The target is a PepSY domain-containing protein from Paenibacillaceae.

Target sequence: MTEAEAKRIALEFVSNQSSEHYSLNFISINRSPRNSKHWSIAFEVRPAGGGVLEGPVFVIVDEDNGNAWFFG

Starting nanobody, numbered sequentially: QVQLVESGGGLVQAGDSLRLSCAASGRTEGYRPTGWFRQALGKEREFVAVIRKSDGSTYYTDSVKGRFTISRDNAKNTVYLQMNSLKPEDTAVYYCARLYLYSYPDVPGGSLRLYWGQGTQVTVSS

Predicted structure:
Amino acid sequence: MTEAEAKRIALEFVSNQSSEHYSLNFISINRSPRNSKHWSIAFEVRPAGGGVLEGPVFVIVDEDNGNAWFFG
Amino acid sequence: QVQLVESGGGLVQAGDSLRLSCAASGRTEGYRPTGWFRQALGKEREFVAVIRKSDGSTYYTDSVKGRFTISRDNAKNTVYLQMNSLKPEDTAVYYCARLYLYSYPDVPGGSLRLYWGQGTQVTVSS
């Protein structure tokens, strides 16, 4: 799985988490330090109207099966 | 479930101060930062201020910067919004909110959820 594919999967995953009051904005993508078969994608939680509510939050993508989940 | 209860609203005159409180109870472990939002009549709910749990860093929307101060008392699970130099434009229902990571099996991969209190009315007369 390429970095671009992992990012696309993470972006699709977070698009299903949308709310009228906040958005998840991409910051960076790296290999997970905990598992080399995982991608770790950082997002910033921004409230509507500006600012940063929380960041980073992380989405993990398993490159073997394409599953995505919030790390926590 | 988490329960958020705002208090401290009221009717004041321009230039006055108020302090809002947001008390959290129930399942509060693992909750992310606490933020304040407000909604004026006929408008969308807008962000006001946030304090991060991890390091206590704060952020304010431009219209309240320098006048409002967010703070917390972790022992009481309470976050405060000190509102100084109030203006009629600050008139709104003020809501506190917390970001919660929900990760039960019925939501594959988990979900970030924003939980709200019931709101407290702040009215600033000229």

All structures and effects on binding were predicted by computer rather than measured.

## Variant 1: Tyr102 and Pro108

The binder's CDR3 loop received glutamate in place of Tyr102 and glycine in place of Pro108. The tyrosine had no stable contact, and the proline grazed target Phe13. The model said the pair greatly strengthened the interface, and both changes were carried forward.

The new residues touched the target only lightly, but binder Pro105 now rested on target Trp69, and the backbone of binder Asp106 and Val107 hydrogen-bonded to target Asn67. Glycine's flexibility may have let the loop settle, though neither change was tested alone.

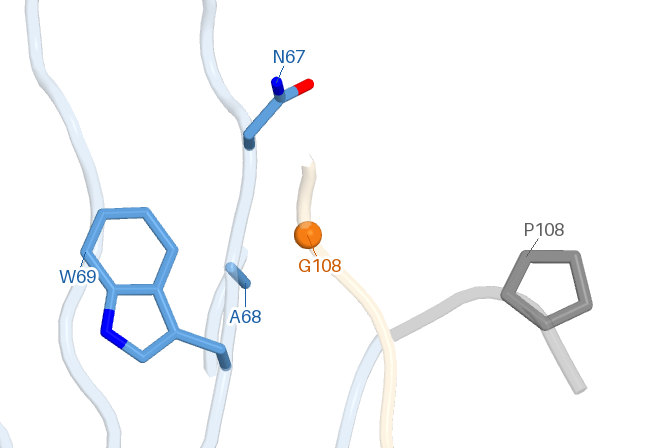
Glycine (orange) in place of Pro108 (gray) near target Asn67, Ala68 and Trp69 (blue), with the old binder laid onto the new pose. In every panel, a dashed line is a polar contact in that particular model; the text counts only contacts that most of the models share.

## Variant 2: Tyr104 and Leu112

This variant had phenylalanine in place of Tyr104, which brushed target Trp69, and valine in place of Leu112, which nestled against target Tyr22, Leu24 and Phe70. The verdict was sharply reduced predicted binding, and neither change was kept.

Valine retained the backbone hydrogen bonds but no longer reached target Leu24, and binder CDR2 lost contacts with target Gly51 and Val52. The shorter side chain may have underfilled a hydrophobic patch, although the phenylalanine could share responsibility.

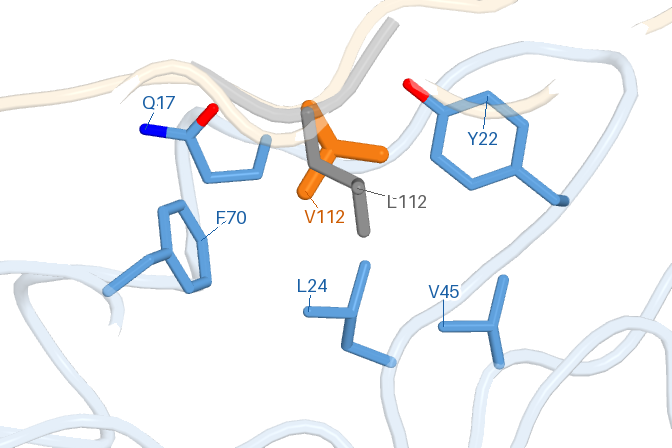
Valine in place of Leu112, with target Tyr22, Leu24 and Phe70.

## Variant 3: Tyr31 and Val50

The changes were arginine in place of Tyr31, a CDR1 residue without lasting contacts, and aspartate in place of Val50, which lay against target Leu53 from CDR2. Taken together, they may well loosen binding, by the model's estimate, and were dropped.

Arginine found no steady partner, and aspartate only skimmed target Val52, Leu53 and Glu54. A carboxylate probably sat poorly beside a leucine and another acid.

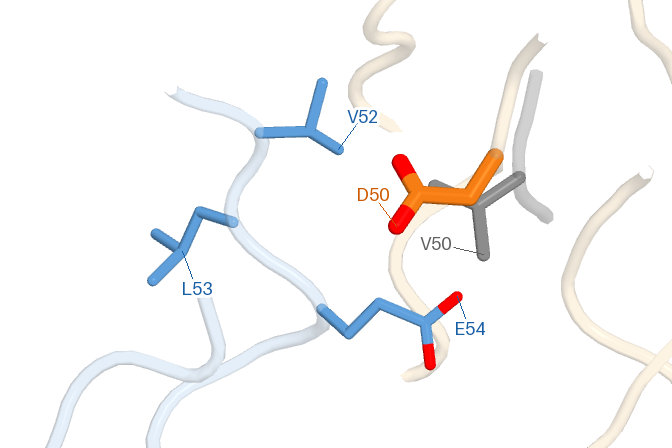
Aspartate in place of Val50, with target Val52, Leu53 and Glu54.

## Variant 4: Pro33

CDR1 received alanine in place of Pro33, which had leaned on target Glu54. The model said this strengthened the interface, and the variant became the best design so far.

Alanine itself only grazed target Leu53, but binder Leu99 gained contact with target Glu54, and binder Leu112 with target Val45. Removing the rigid ring may have helped these leucines seat.

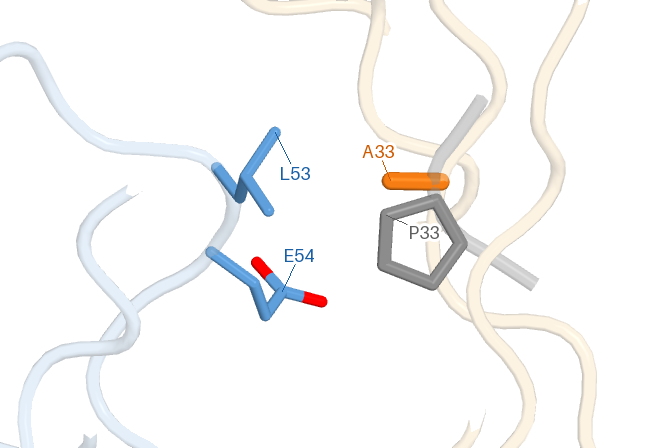
Alanine in place of Pro33, with target Leu53 and Glu54.

## Variant 5: Tyr59 and Asp106

Histidine in place of Tyr59 altered a CDR2 contact with target Gly51 and Val52, while isoleucine in place of Asp106 altered a residue whose backbone bonded to target Asn67. The computed verdict was essentially unchanged binding, and neither was adopted.

Histidine lost target Val52, while isoleucine kept the backbone bond and reached target Trp69. The effects may have cancelled, or both may have been small.

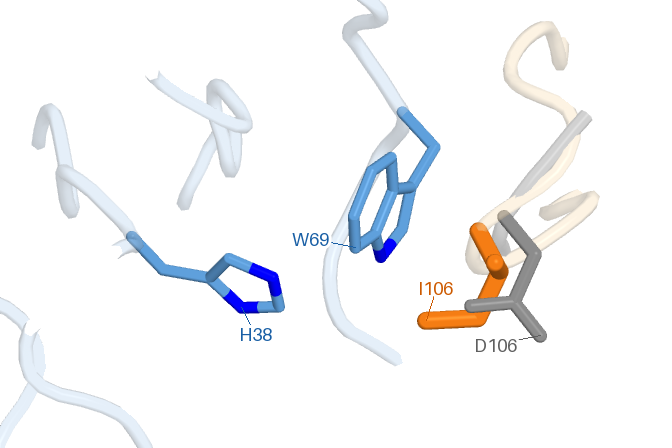
Isoleucine in place of Asp106, with target His38 and Trp69.

## Variant 6: Leu101

CDR3 received phenylalanine in place of Leu101, which sat against target Phe70. Taken alone, this variant was predicted to bind less tightly than the best design so far, so leucine stayed.

The ring also reached target Phe71 and Gly72, but binder Asp106 lost its bond to target Asn67. Despite touching more residues, the bulkier side chain may have displaced the loop.

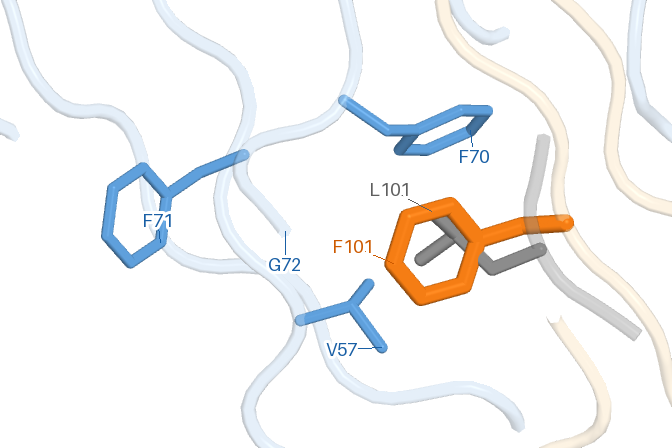
Phenylalanine in place of Leu101, with target Val57, Phe70, Phe71 and Gly72.

## Variant 7: Leu101 and Leu112

Histidine in place of Leu101 came with tyrosine in place of Leu112. Both leucines touched target Phe70, and Leu112 also met target Tyr22, Leu24 and Val45. The model said the pair greatly weakened the interface, and it was discarded.

No reliable pose emerged. Polar rings may have fitted the hydrophobic surface badly, but there were no dependable contacts to confirm this.

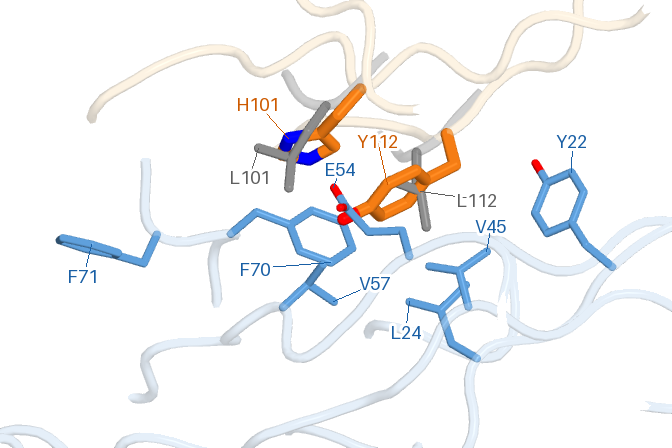
Histidine in place of Leu101 and tyrosine in place of Leu112, with target Tyr22, Leu24, Val45 and Phe70.

## Variant 8: Ser103 and Leu112

This variant had lysine in place of Ser103, which hydrogen-bonded to the backbone of target Phe70, and methionine in place of Leu112 on the hydrophobic patch. The verdict was reduced predicted binding, and both were dropped.

Lysine bonded to the backbone of target Gly72 instead, and methionine added target Val57 to leucine's contacts. Meanwhile, CDR3 lost contacts with target Asn67, Ala68 and Trp69. Either change could have shifted the loop.

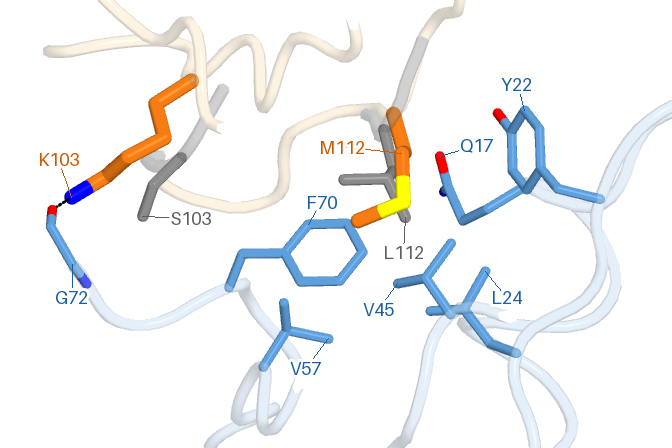
Lysine in place of Ser103 and methionine in place of Leu112, with target Tyr22, Val57, Phe70 and Gly72.

## Variant 9: Arg32

CDR1 received glycine in place of Arg32, which formed a salt bridge with target Glu54. On its own, this change was expected to make binding much looser, and arginine stayed.

Glycine scarcely reached target Glu54, and binder Arg52 lost its bond to the backbone of target Leu53. The missing charge pair was the likeliest cause, perhaps compounded by a floppier loop.

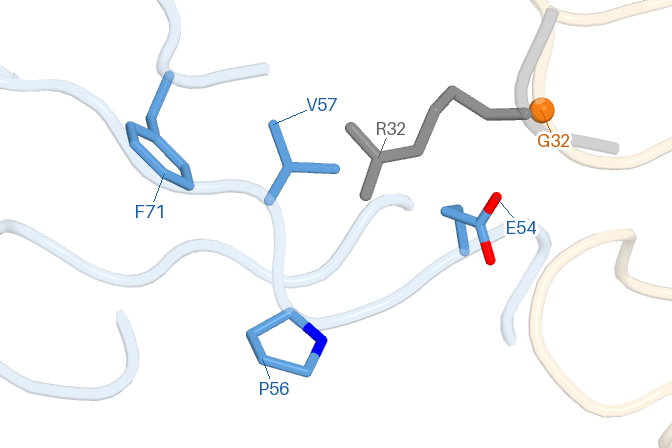
Glycine in place of Arg32, with target Glu54, Pro56, Val57 and Phe71.

## Variant 10: Arg113

The change was valine in place of Arg113, a CDR3 residue in glancing contact with target Tyr22. The model said it severely weakened the interface, and it was rejected.

The binder could not be placed with confidence, which arginine's slight contact did not explain. Valine's branching near the backbone, or the lost charge, may have disturbed the loop beside binder Leu112.

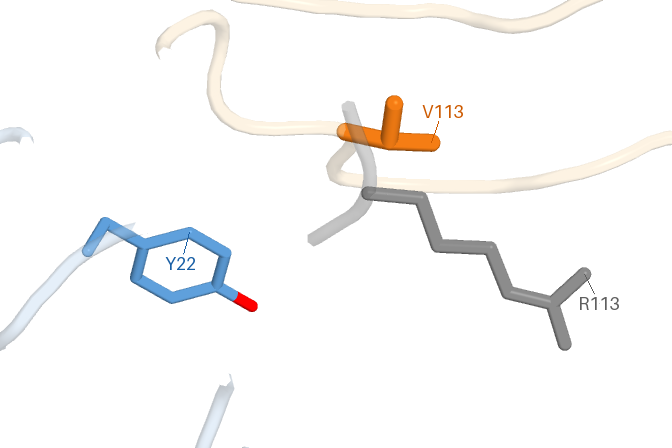
Valine in place of Arg113, with target Tyr22.

## Variant 11: Arg113

Next came lysine in place of Arg113, at the same light contact with target Tyr22. The verdict was roughly unchanged predicted binding, and arginine was retained.

Lysine brushed that tyrosine just as arginine had. Set beside valine, this suggested that a long, positively charged side chain suited the position.

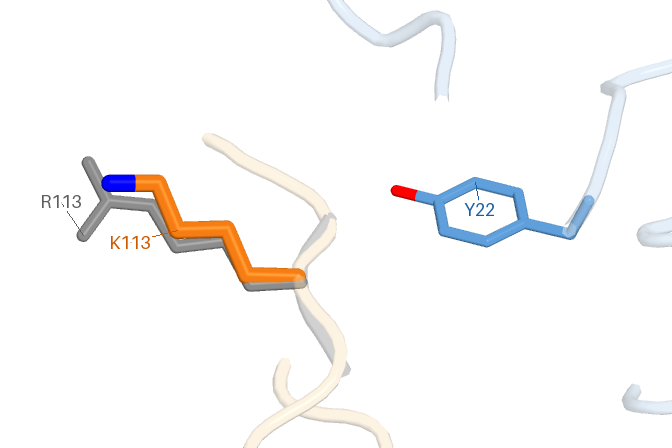
Lysine in place of Arg113, with target Tyr22.

## Variant 12: Gly108

CDR3 received tryptophan in place of Gly108, which skimmed target Asn67, Ala68 and Trp69. Taken alone, the variant was modelled as binding less tightly than the best design so far, and was set aside.

Tryptophan lay against target Asn67 and Trp69, but binder Asp106 and Pro105 lost their contacts with those same residues. The loop's fit probably depended on glycine's small size or backbone freedom.

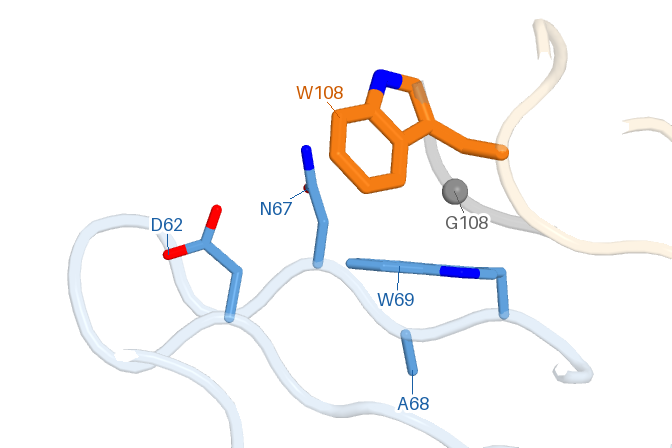
Tryptophan in place of Gly108, with target Asp62, Asn67, Ala68 and Trp69.

## Variant 13: Leu112

This variant put glutamate in place of Leu112, amid target Tyr22, Leu24, Val45 and Phe70. The model said the interface was far weaker, and leucine stayed.

There was no trustworthy pose to inspect. Burying a charge among these largely nonpolar side chains would probably cost it its water without offering a partner.

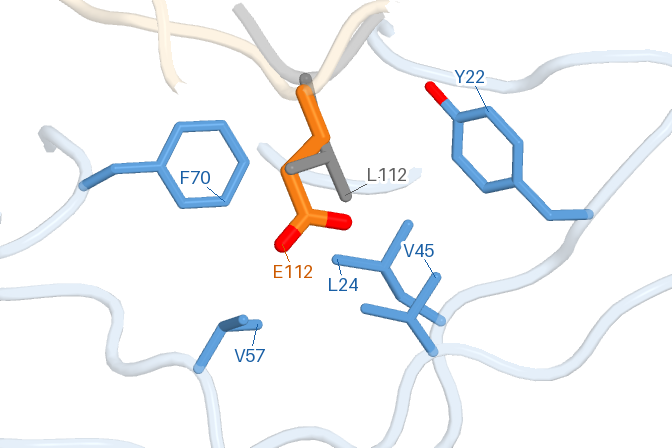
Glutamate in place of Leu112, laid onto the earlier design's pose, with target Tyr22, Leu24, Val45 and Phe70.

## Variant 14: Leu99 and Leu112

Isoleucine in place of Leu99, which touched target Glu54, accompanied lysine in place of Leu112 on the hydrophobic patch. The computed verdict was greatly reduced binding, and neither was kept.

The pose was again uncertain. A positive charge plausibly suited the patch no better than a negative one, though the isoleucine may have contributed.

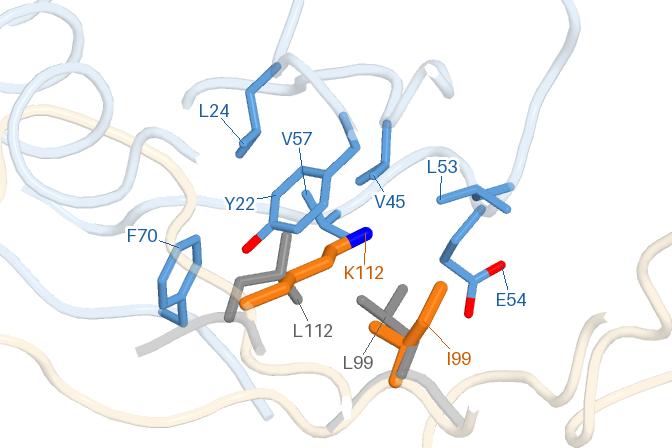
Isoleucine in place of Leu99 and lysine in place of Leu112, laid onto the earlier design's pose, with target Tyr22, Leu24, Glu54 and Phe70.

## Variant 15: Tyr104 and Leu114

CDR3 received lysine in place of Tyr104, which grazed target Trp69, and tyrosine in place of Leu114, which rested on target Tyr22. Together they were predicted to bind the target far less tightly, and were dropped.

The new tyrosine added target His21 and Leu53, while binder Phe37 lost target Leu53 and binder Leu99 lost target Glu54. Its ring may have crowded out existing contacts, or Tyr104 may have supported the loop's shape.

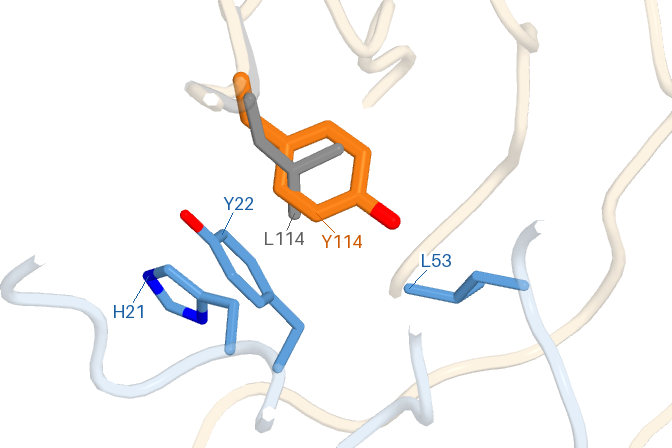
Tyrosine in place of Leu114, with target His21, Tyr22 and Leu53.

## Variant 16: Gly109

The change was methionine in place of Gly109, whose backbone hydrogen-bonded to that of target Ala68. The model said this left the interface about as strong, and it was not adopted.

Methionine lightly touched target Phe13, Ala68 and Trp69, while the bonds to target Ala68 and Asn67 disappeared. The contacts did not explain this tolerance, which cautioned against blaming earlier losses on the Asn67 bond alone.

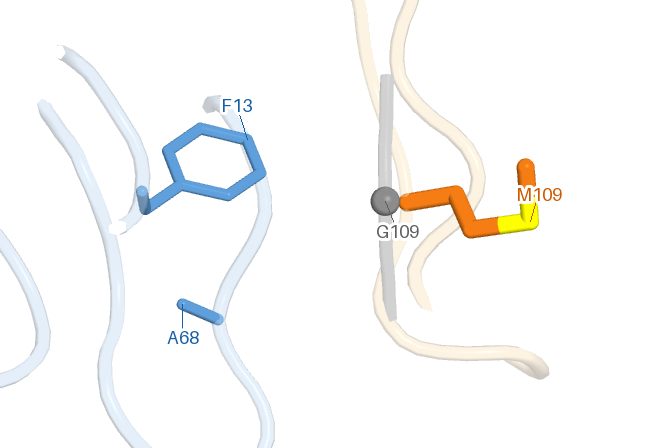
Methionine in place of Gly109, with target Phe13 and Ala68.

## Variant 17: Leu99 and Leu112

This variant had isoleucine in place of both Leu99, against target Glu54, and Leu112, on the hydrophobic patch. The verdict was much lower predicted binding, and both leucines stayed.

Binder Ile99 switched to target Leu53, and binder Ile112 missed target Val45. Since these isomers differ in branching, shape apparently mattered at one or both positions.

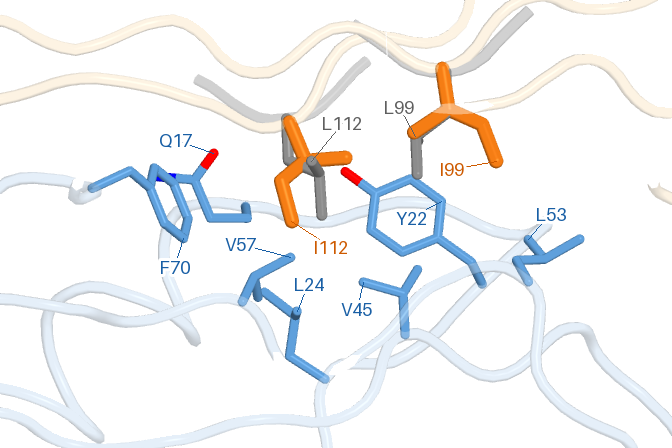
Isoleucine in place of Leu99 and Leu112, with target Tyr22, Leu24, Val45, Leu53 and Phe70.

## Variant 18: Leu101 and Gly108

Phenylalanine in place of Leu101, against target Phe70, was paired with aspartate in place of Gly108, beside target Asn67, Ala68 and Trp69. The variant was expected to bind far less tightly than the best design so far, and was discarded.

Phenylalanine again reached target Phe71 and Gly72, aspartate only brushed target Trp69, and the binder lost contacts with target Leu53 and the Phe70 backbone. The drop exceeded that for phenylalanine alone, suggesting an added cost of replacing glycine.

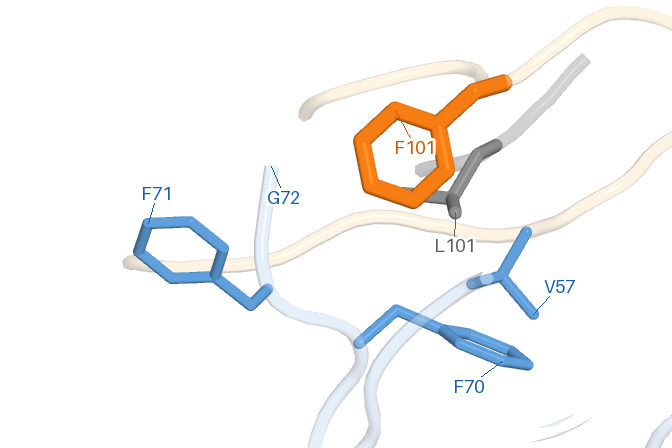
Phenylalanine in place of Leu101, with target Val57, Phe70, Phe71 and Gly72.

## What the predictions favor

The best design overall was variant 4, with alanine in place of Pro33, glutamate in place of Tyr102 and glycine in place of Pro108. Its predicted binding was far better than the starting nanobody's, and its interface was modelled with moderate confidence.

Final sequence: QVQLVESGGGLVQAGDSLRLSCAASGRTEGYRATGWFRQALGKEREFVAVIRKSDGSTYYTDSVKGRFTISRDNAKNTVYLQMNSLKPEDTAVYYCARLYLESYPDVGGGSLRLYWGQGTQVTVSS

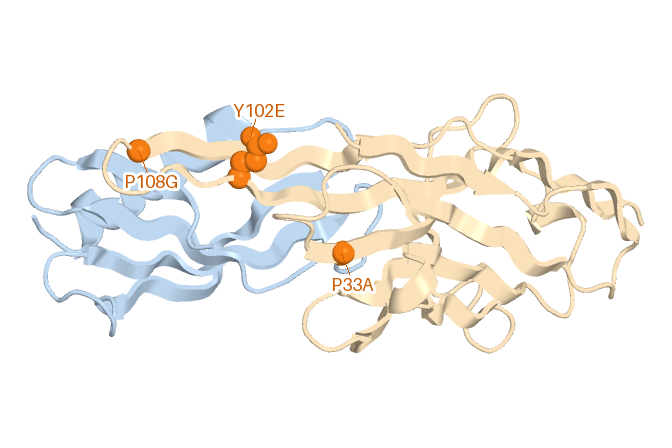
The final complex, with the target pale blue, the binder pale orange and side chains that differ from the start as orange spheres.

The predictions favor leucine at binder position 112, fitted against target Tyr22, Leu24, Val45 and Phe70, and arginine at 32, paired with target Glu54. Around these, they favor leucine at 101 against target Phe70, alanine over proline at 33, glycine at 108, and arginine or lysine at 113. Evidence for keeping binder Val50 against target Leu53, along with binder Leu99, Tyr104 and Leu114, came only from paired changes. The binder's framework residues Phe37, Phe47 and Trp116 also made contacts but were never varied.

The predictions argue against charge on the hydrophobic patch, against assuming that similar hydrophobic residues can stand in for leucine, and against large rings at binder positions 101 and 108, which gained local contacts while costing others along the loop.